# A nanobody against sporulation protein YabP

The target, sporulation protein YabP from Eubacteriales: MEEKVKKPHSLQLENRNGLKMTGVTDVEAFDEECVTVYTDYGCLSISGSALHIDELNIKNGVLQISGEVSALVYSSKKSKEKGFLKRVFGA

The starting nanobody: QVQLVESGGGLVQAGDSLRLSCAASGRTERLLALGWFRQAPGKERERVASIKWYSDRTDYADSVKGRFTISRDNAKRTLYLQMNTLKPEDTAVYYCAARDYSRNLYWGQGTQVTVSS

Computed backbone of the complex, before any changes:
Amino acid sequence: MEEKVKKPHSLQLENRNGLKMTGVTDVEAFDEECVTVYTDYGCLSISGSALHIDELNIKNGVLQISGEVSALVYSSKKSKEKGFLKRVFGA
Amino acid sequence: QVQLVESGGGLVQAGDSLRLSCAASGRTERLLALGWFRQAPGKERERVASIKWYSDRTDYADSVKGRFTISRDNAKRTLYLQMNTLKPEDTAVYYCAARDYSRNLYWGQGTQVTVSS
């Protein structure tokens, strides 16, 4: 068990088409409909259409997404999709 | 844009080890995952191993589990494949590949690995 101060996390959504986040520790995204974001406060599932990652700086924990956002769902359990790496390269 | 250059291929004997390297240059901060693929003569290209760029998540083809280890060094922008207990069946051209968050797919030129019995 790691004893670590949680990285502050924030989220700002404008007009359901501009999303800015801080405290991001990892991102899993392959298509334009779903982006999965990991933070010290849980896993955030972003659903929508025409989603594009406009800015990503993992060292600073910054993520900016554009596109139409339809849902934002936090999960308290950090669960990473087991087949993600197979799907990323088409297998 | 990302460019990938493989190195470390060669001719070895069955049972030997070999380490491949893949140097990544360009806009590597947007990489999602990297992987090693191989293609033997007359066969389709197959995925060997893949790794997430910003985490320790890995995945291996069943044929190489326990023998091959994928790793990366983000500071050096380098992907590695440690190949142990090589078999003649591992003979192939090995390619480095990367996928970024904009879904672009990048390939290296390949490096030949030949394992003689």

The site has two parts. The target's strands and loops offer acidic Asp26, Glu28 and Glu32 alongside hydrophobic Val27, Ile53, Leu56 and Ile58. Its C-terminal helix and tail present Phe84, Leu85, Val88 and Phe89, which the nanobody meets with both CDR and framework residues.

All structures and binding effects here come from computation, with nothing measured. Numbering runs sequentially along each chain, without an antibody scheme. Every mutation is in the binder, and each design is made from and compared with the template, the best design up to that point.

## The C-terminal helix and strand edge

S50A, in CDR2, is predicted to boost binding and gives us a new template. Ser50 lay against the target's Phe89; alanine keeps that contact and adds Leu85, while the binder's Arg47 reaches target Lys86. Removing a hydroxyl probably suits such greasy surroundings.

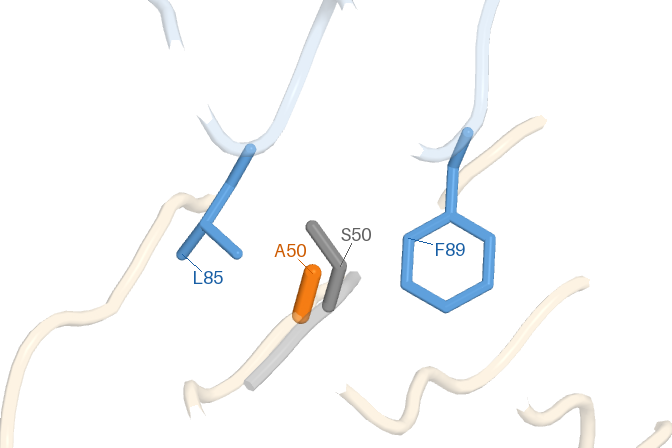
S50A near target Leu85 and Phe89, with the old side chain gray, the new one orange and target residues blue. Here and below, any dashes link polar atoms that lie close in one sampled model; the discussion ignores those that don't recur across predictions.

Combining A50N, S55W, Y101M and L105V ranks far worse, with no reliable pose. Asparagine brings polarity back beside the target's Leu85 and Phe89, and methionine cannot reproduce the hydrogen bond from Tyr101 in CDR3 to the backbone of target Val27. We cannot tell which mutation is responsible.

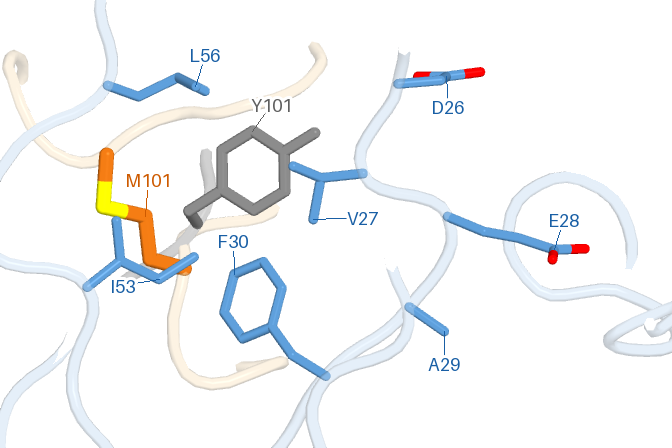
Y101M with target Val27, Ala29, Ile53 and Leu56.

With G35S, R57L, D59N and Y101F, the modelled interaction gets much weaker and the pose becomes uncertain. Leucine cannot replace the salt bridge from Arg57 in CDR2 to target Glu28, and phenylalanine lacks the hydroxyl of Tyr101. Either loss could matter, as could the other mutations.

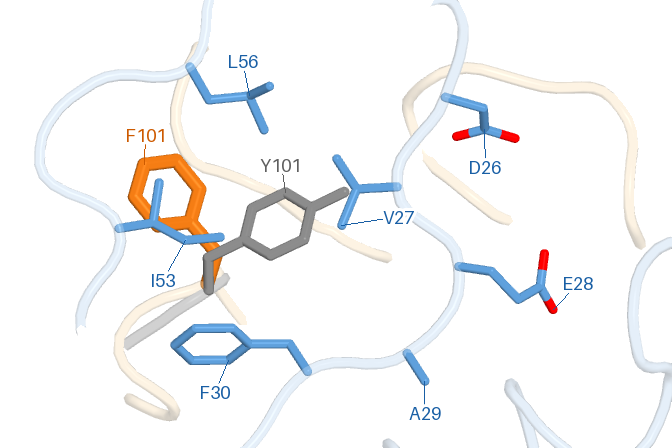
Y101F beside target Val27, Ala29, Ile53 and Leu56.

Y54L alone is predicted to be very damaging. Tyr54 in CDR2 rested on the target's Ile58, and with leucine the complex cannot be placed convincingly. The smaller side chain may fit poorly among its present neighbours.

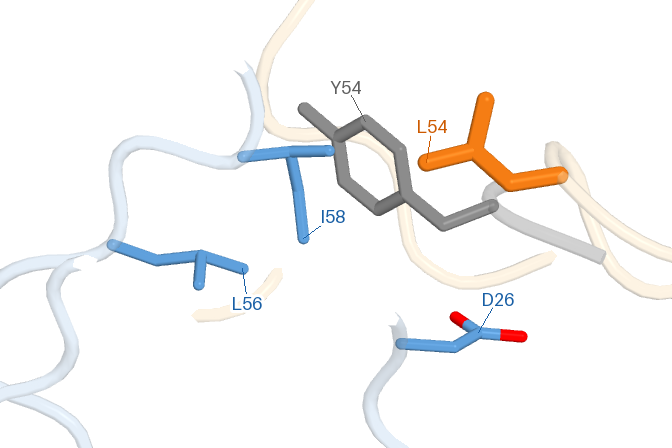
Y54L near target Asp26, Leu56 and Ile58.

A33V, K52S, Y54L and A97T together rank better and become the template. The pose shifts, and Leu54 now lies against the target's Asp26, Val27 and Ile58. Ser52 hydrogen-bonds to target Asp26, replacing the lysine's salt bridge. Val33 in CDR1 extends from target Phe89 to Phe84 and Val88, which the binder's Leu32 gives up, and Thr97 in CDR3 closes in on Phe89. No single mutation earns the credit, but the effect of Y54L evidently depends on its company.

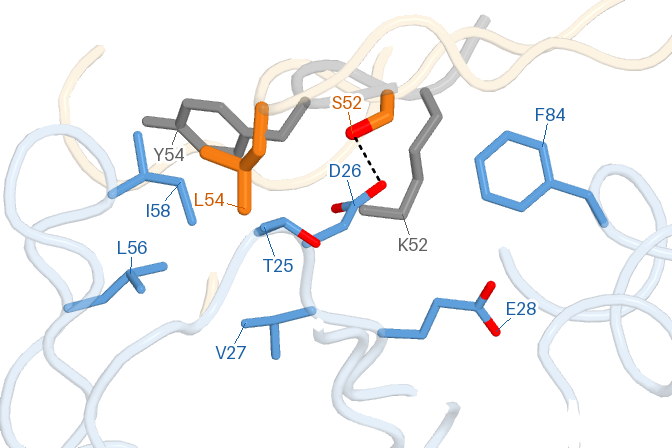
Y54L and K52S with target Asp26, Val27, Glu28 and Ile58.

Y101A is predicted to be tolerated, with no real change, so the template keeps tyrosine. In the shifted pose, Tyr101 just rests on the target's Ile53 and Leu56. Alanine still touches Ile53, and the binder's Leu54 picks up Leu56, which may make the ring dispensable.

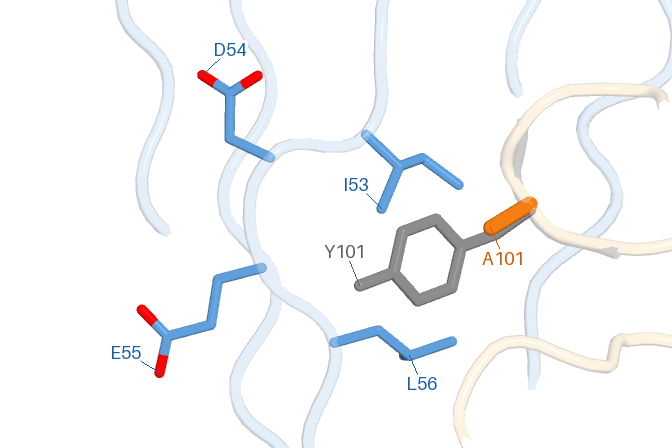
Y101A beside target Ile53 and Leu56.

## Around Asp26 and Phe89

L32T, G35D, S52A and R57G as a set are expected to hurt badly, and no dependable pose emerges. In the template, Arg57 forms salt bridges with the target's Asp26 and Glu28 and hydrogen-bonds to its Tyr38. Glycine can do none of this, alanine lacks the hydroxyl that Ser52 offers Asp26, and Asp35 would bring a charge near target Phe89.

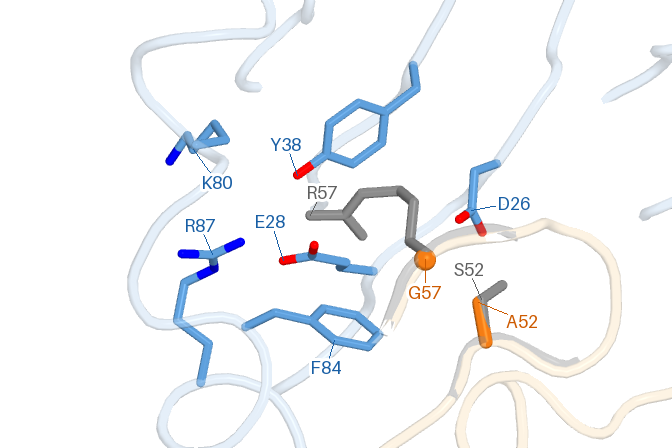
R57G and S52A laid onto the template's pose, with target Asp26, Glu28 and Tyr38.

The pair L34P and T58I ranks far worse. Leu34 and Thr58 only graze the target's Phe89 and Phe84, respectively, so contacts hardly explain why the pose is lost. Proline may disturb the strand that supports the binder's Val33.

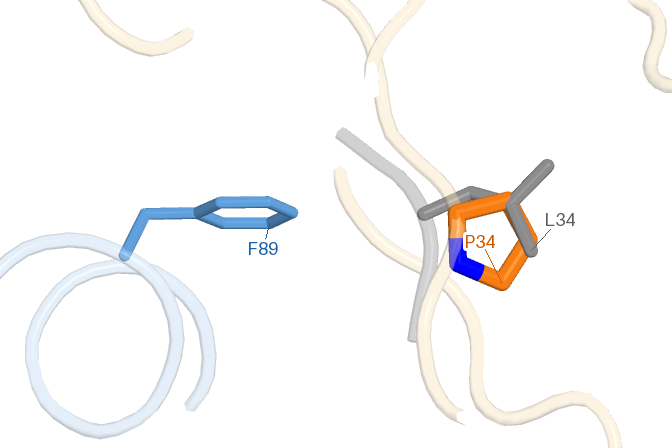
L34P near target Phe89.

S52T with L54V is predicted to diminish binding sharply, leaving no trustworthy pose. Ser52 and Leu54 both meet the target's Asp26. The replacements look conservative, but both branch at the beta carbon, which could crowd this spot, and valine has less reach toward target Ile58.

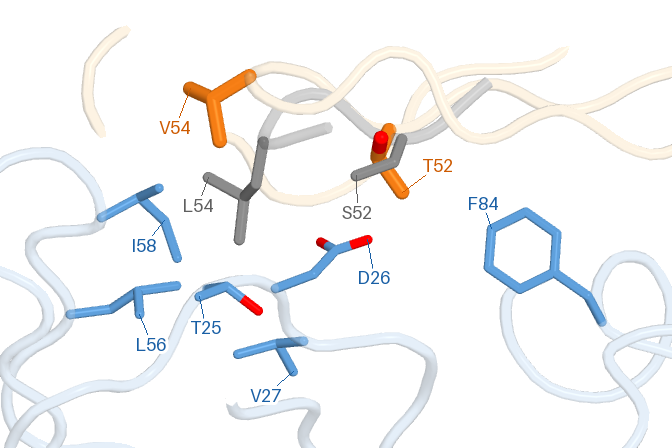
L54V and S52T with target Asp26, Val27 and Ile58.

For R57K, T97P, R99F and Y101R, the modelled interaction is much weaker and the placement unresolved. Lysine keeps the charge of Arg57 but offers fewer hydrogen-bond donors. Phenylalanine cannot mimic the hydrogen bond from Arg99 to the backbone of target Val88, and proline may distort the base of CDR3.

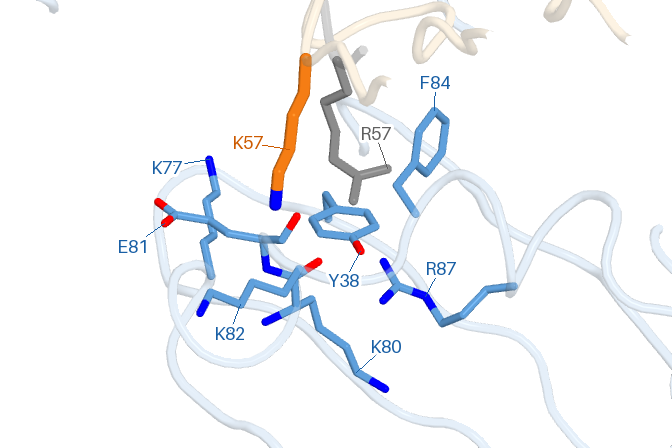
R57K laid onto the template's pose, with target Tyr38, Lys80 and Phe84.

## The Phe30 loop and the CDR2 face

R103K, in CDR3, ranks worse. Arg103 lies along the target's Phe30, Asp31 and Glu32 and hydrogen-bonds to the backbone of its Leu51; lysine holds on to Phe30 alone. Since the charge is unchanged, arginine's reach and flat guanidinium group seem to be what counts.

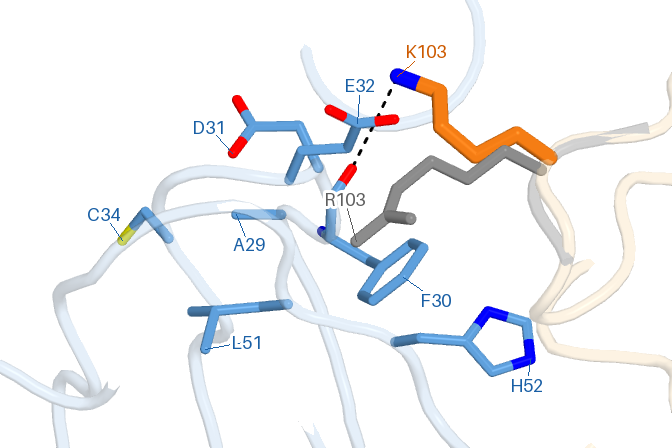
R103K with target Phe30, Asp31, Glu32 and Leu51.

L54Y, R57I, D59Q and R103V together are predicted to be severely damaging, with no credible pose. Both arginines give way to hydrophobic residues beside acidic parts of the target. The design also replaces Asp59, which hydrogen-bonds to the backbone of target Phe84 and Leu85, so the blame cannot be apportioned.

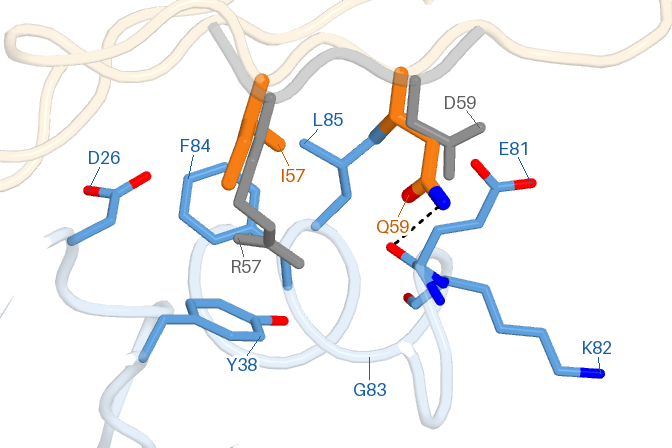
R57I and D59Q near target Asp26, Tyr38, Phe84 and Leu85.

L54D is expected to hurt greatly. Leu54 covered the target's Asp26, Val27 and Ile58, and without it no firm pose is found. A carboxylate here would plausibly be repelled by Asp26 while offering nothing to the hydrophobic pair.

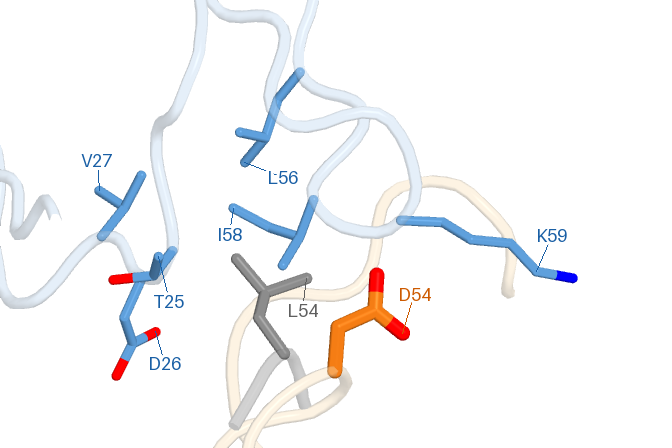
L54D beside target Asp26, Val27 and Ile58.

The combination L32K, V33A, L34F and Y101L ranks far worse and yields no reliable complex. Alanine trims the side chain that spanned the target's Phe84, Val88 and Phe89, and lysine puts a charge where Leu32 touched target Ala29. Poorer hydrophobic packing by CDR1 is one possible cause.

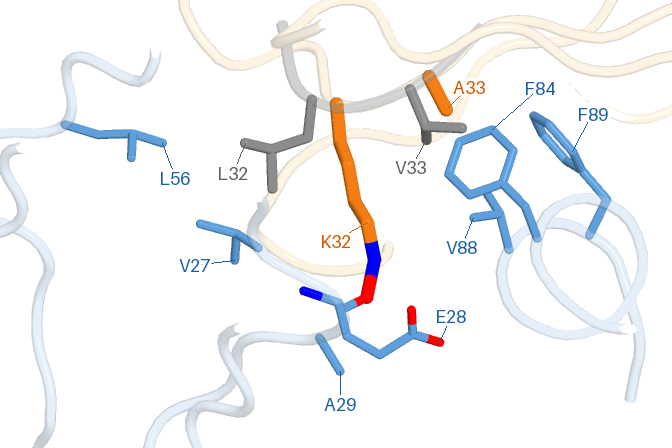
L32K and V33A with target Ala29, Phe84, Val88 and Phe89.

S55H, in CDR2, makes the modelled interaction much weaker. Histidine still touches the target's Asp26 but loses the serine's hydrogen bond, and the binder's Arg57 loses its salt bridge to that same aspartate. The larger ring appears to disrupt the polar network there.

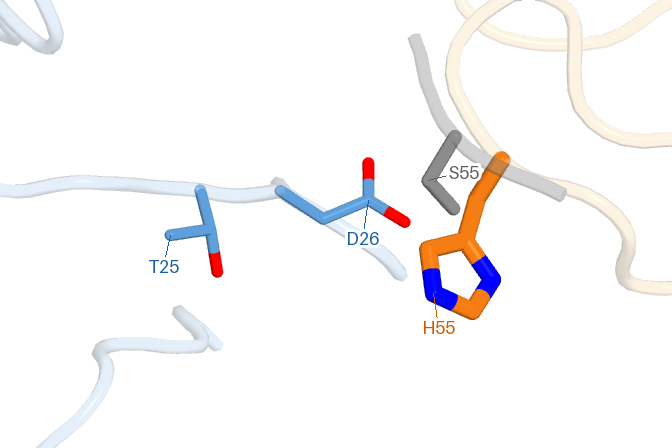
S55H next to target Thr25 and Asp26.

## The rim and the helix backbone

T58F with N104G is predicted to be advantageous, and both enter the template. Phe58, like the threonine, only brushes target Phe84, and position 104 has no lasting contact before or after. Elsewhere, the binder's Arg47 gains a hydrogen bond to the backbone of target Phe89, and Arg99 settles against that residue as Leu105 withdraws. The effect may be indirect, perhaps through a more flexible CDR3, but neither mutation is tested alone.

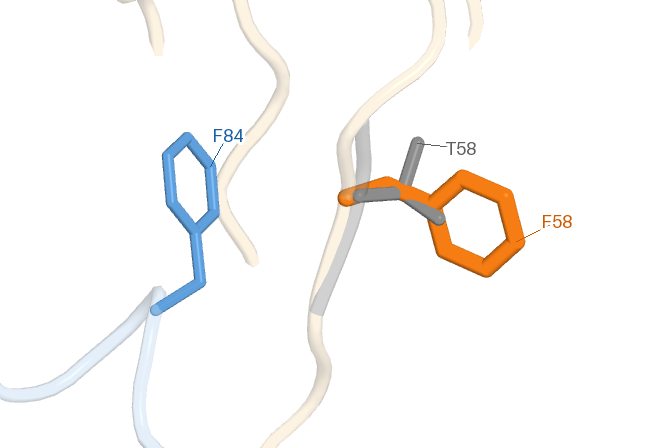
T58F near target Phe84.

L32I leaves the ranking essentially unchanged and is not carried forward. Leu32 lies against the target's Ala29 and Phe30, whereas isoleucine only skims Val27, Ala29 and Leu56. Close packing at this CDR1 position apparently contributes little.

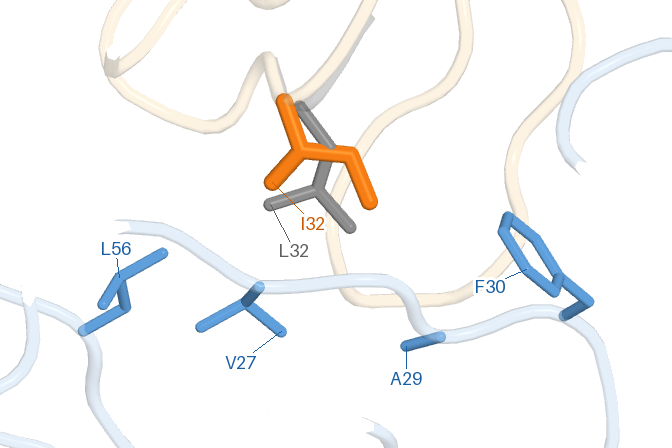
L32I with target Val27, Ala29, Phe30 and Leu56.

D59T is predicted to diminish binding greatly. Threonine touches the target's Glu81 and Leu85, but the hydrogen bonds to the Phe84 and Leu85 backbone are gone, as is the one from the binder's Arg47 to Phe89. Aspartate probably caps the start of the target's helix, where exposed backbone amides welcome a carboxylate.

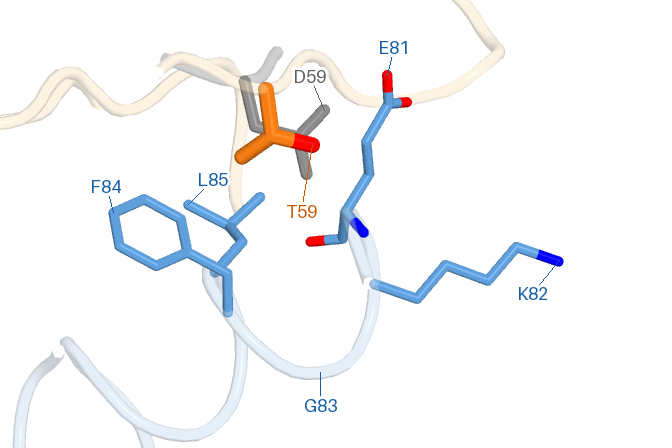
D59T beside target Glu81, Phe84 and Leu85.

L54I, F58L, Y101I and L105F together rank worse. Ile54 retains the target's Asp26 and Ile58, Leu58 stays peripheral, and Ile101 loses target Leu56. Phe105 gains target Phe89, but the binder's Val33 loses it and Arg47 loses its hydrogen bond there. The added ring may be displacing more useful partners.

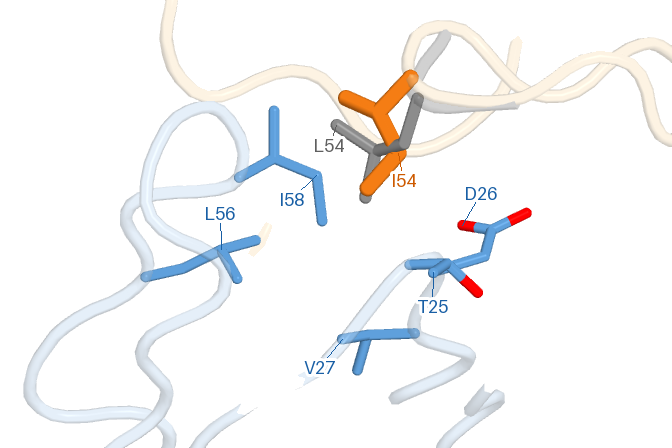
L54I with target Asp26 and Ile58.

## What YabP wants from a binder

The best design carries A33V, S50A, K52S, Y54L, T58F, A97T and N104G. It ranks far better than the start, and its interface is predicted with confidence.

Its sequence: QVQLVESGGGLVQAGDSLRLSCAASGRTERLLVLGWFRQAPGKERERVAAISWLSDRFDYADSVKGRFTISRDNAKRTLYLQMNTLKPEDTAVYYCTARDYSRGLYWGQGTQVTVSS

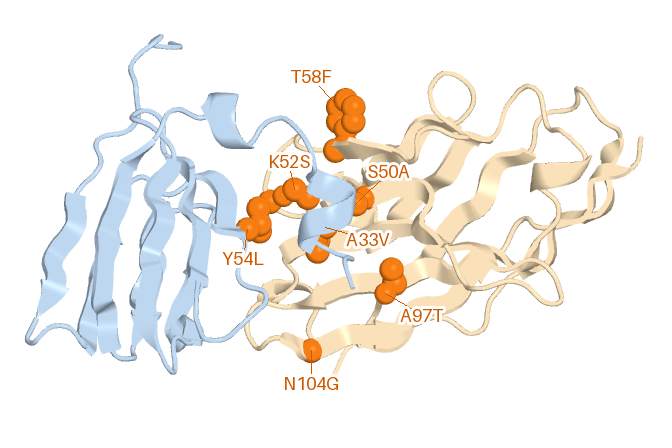
The final complex, with the target pale blue, the binder pale orange and side chains that differ from the start as orange spheres.

The predictions favor a snug, largely hydrophobic cradle for the target's Phe84, Leu85, Val88 and Phe89, built from the binder's Val33, Phe37, Ala50 and Thr97 and flanked by Arg47 and Arg99. Asp59 secures the helix backbone.

At the target's Asp26, they favor small hydrogen-bond donors, the binder's Ser52 and Ser55, with Leu54 reaching across to target Ile58 in this pose. Arginine suits binder position 57, facing Asp26 and Glu28, although it is never changed alone. It also suits position 103, along the loop from Phe30 to Glu32.

Binder positions 32 and 101 look more forgiving, accepting isoleucine and alanine respectively. The predictions argue against a negative charge at 54, bulk at 55, threonine at 59 and lysine at 103, and against changing Tyr54 to leucine without regard to its neighbours.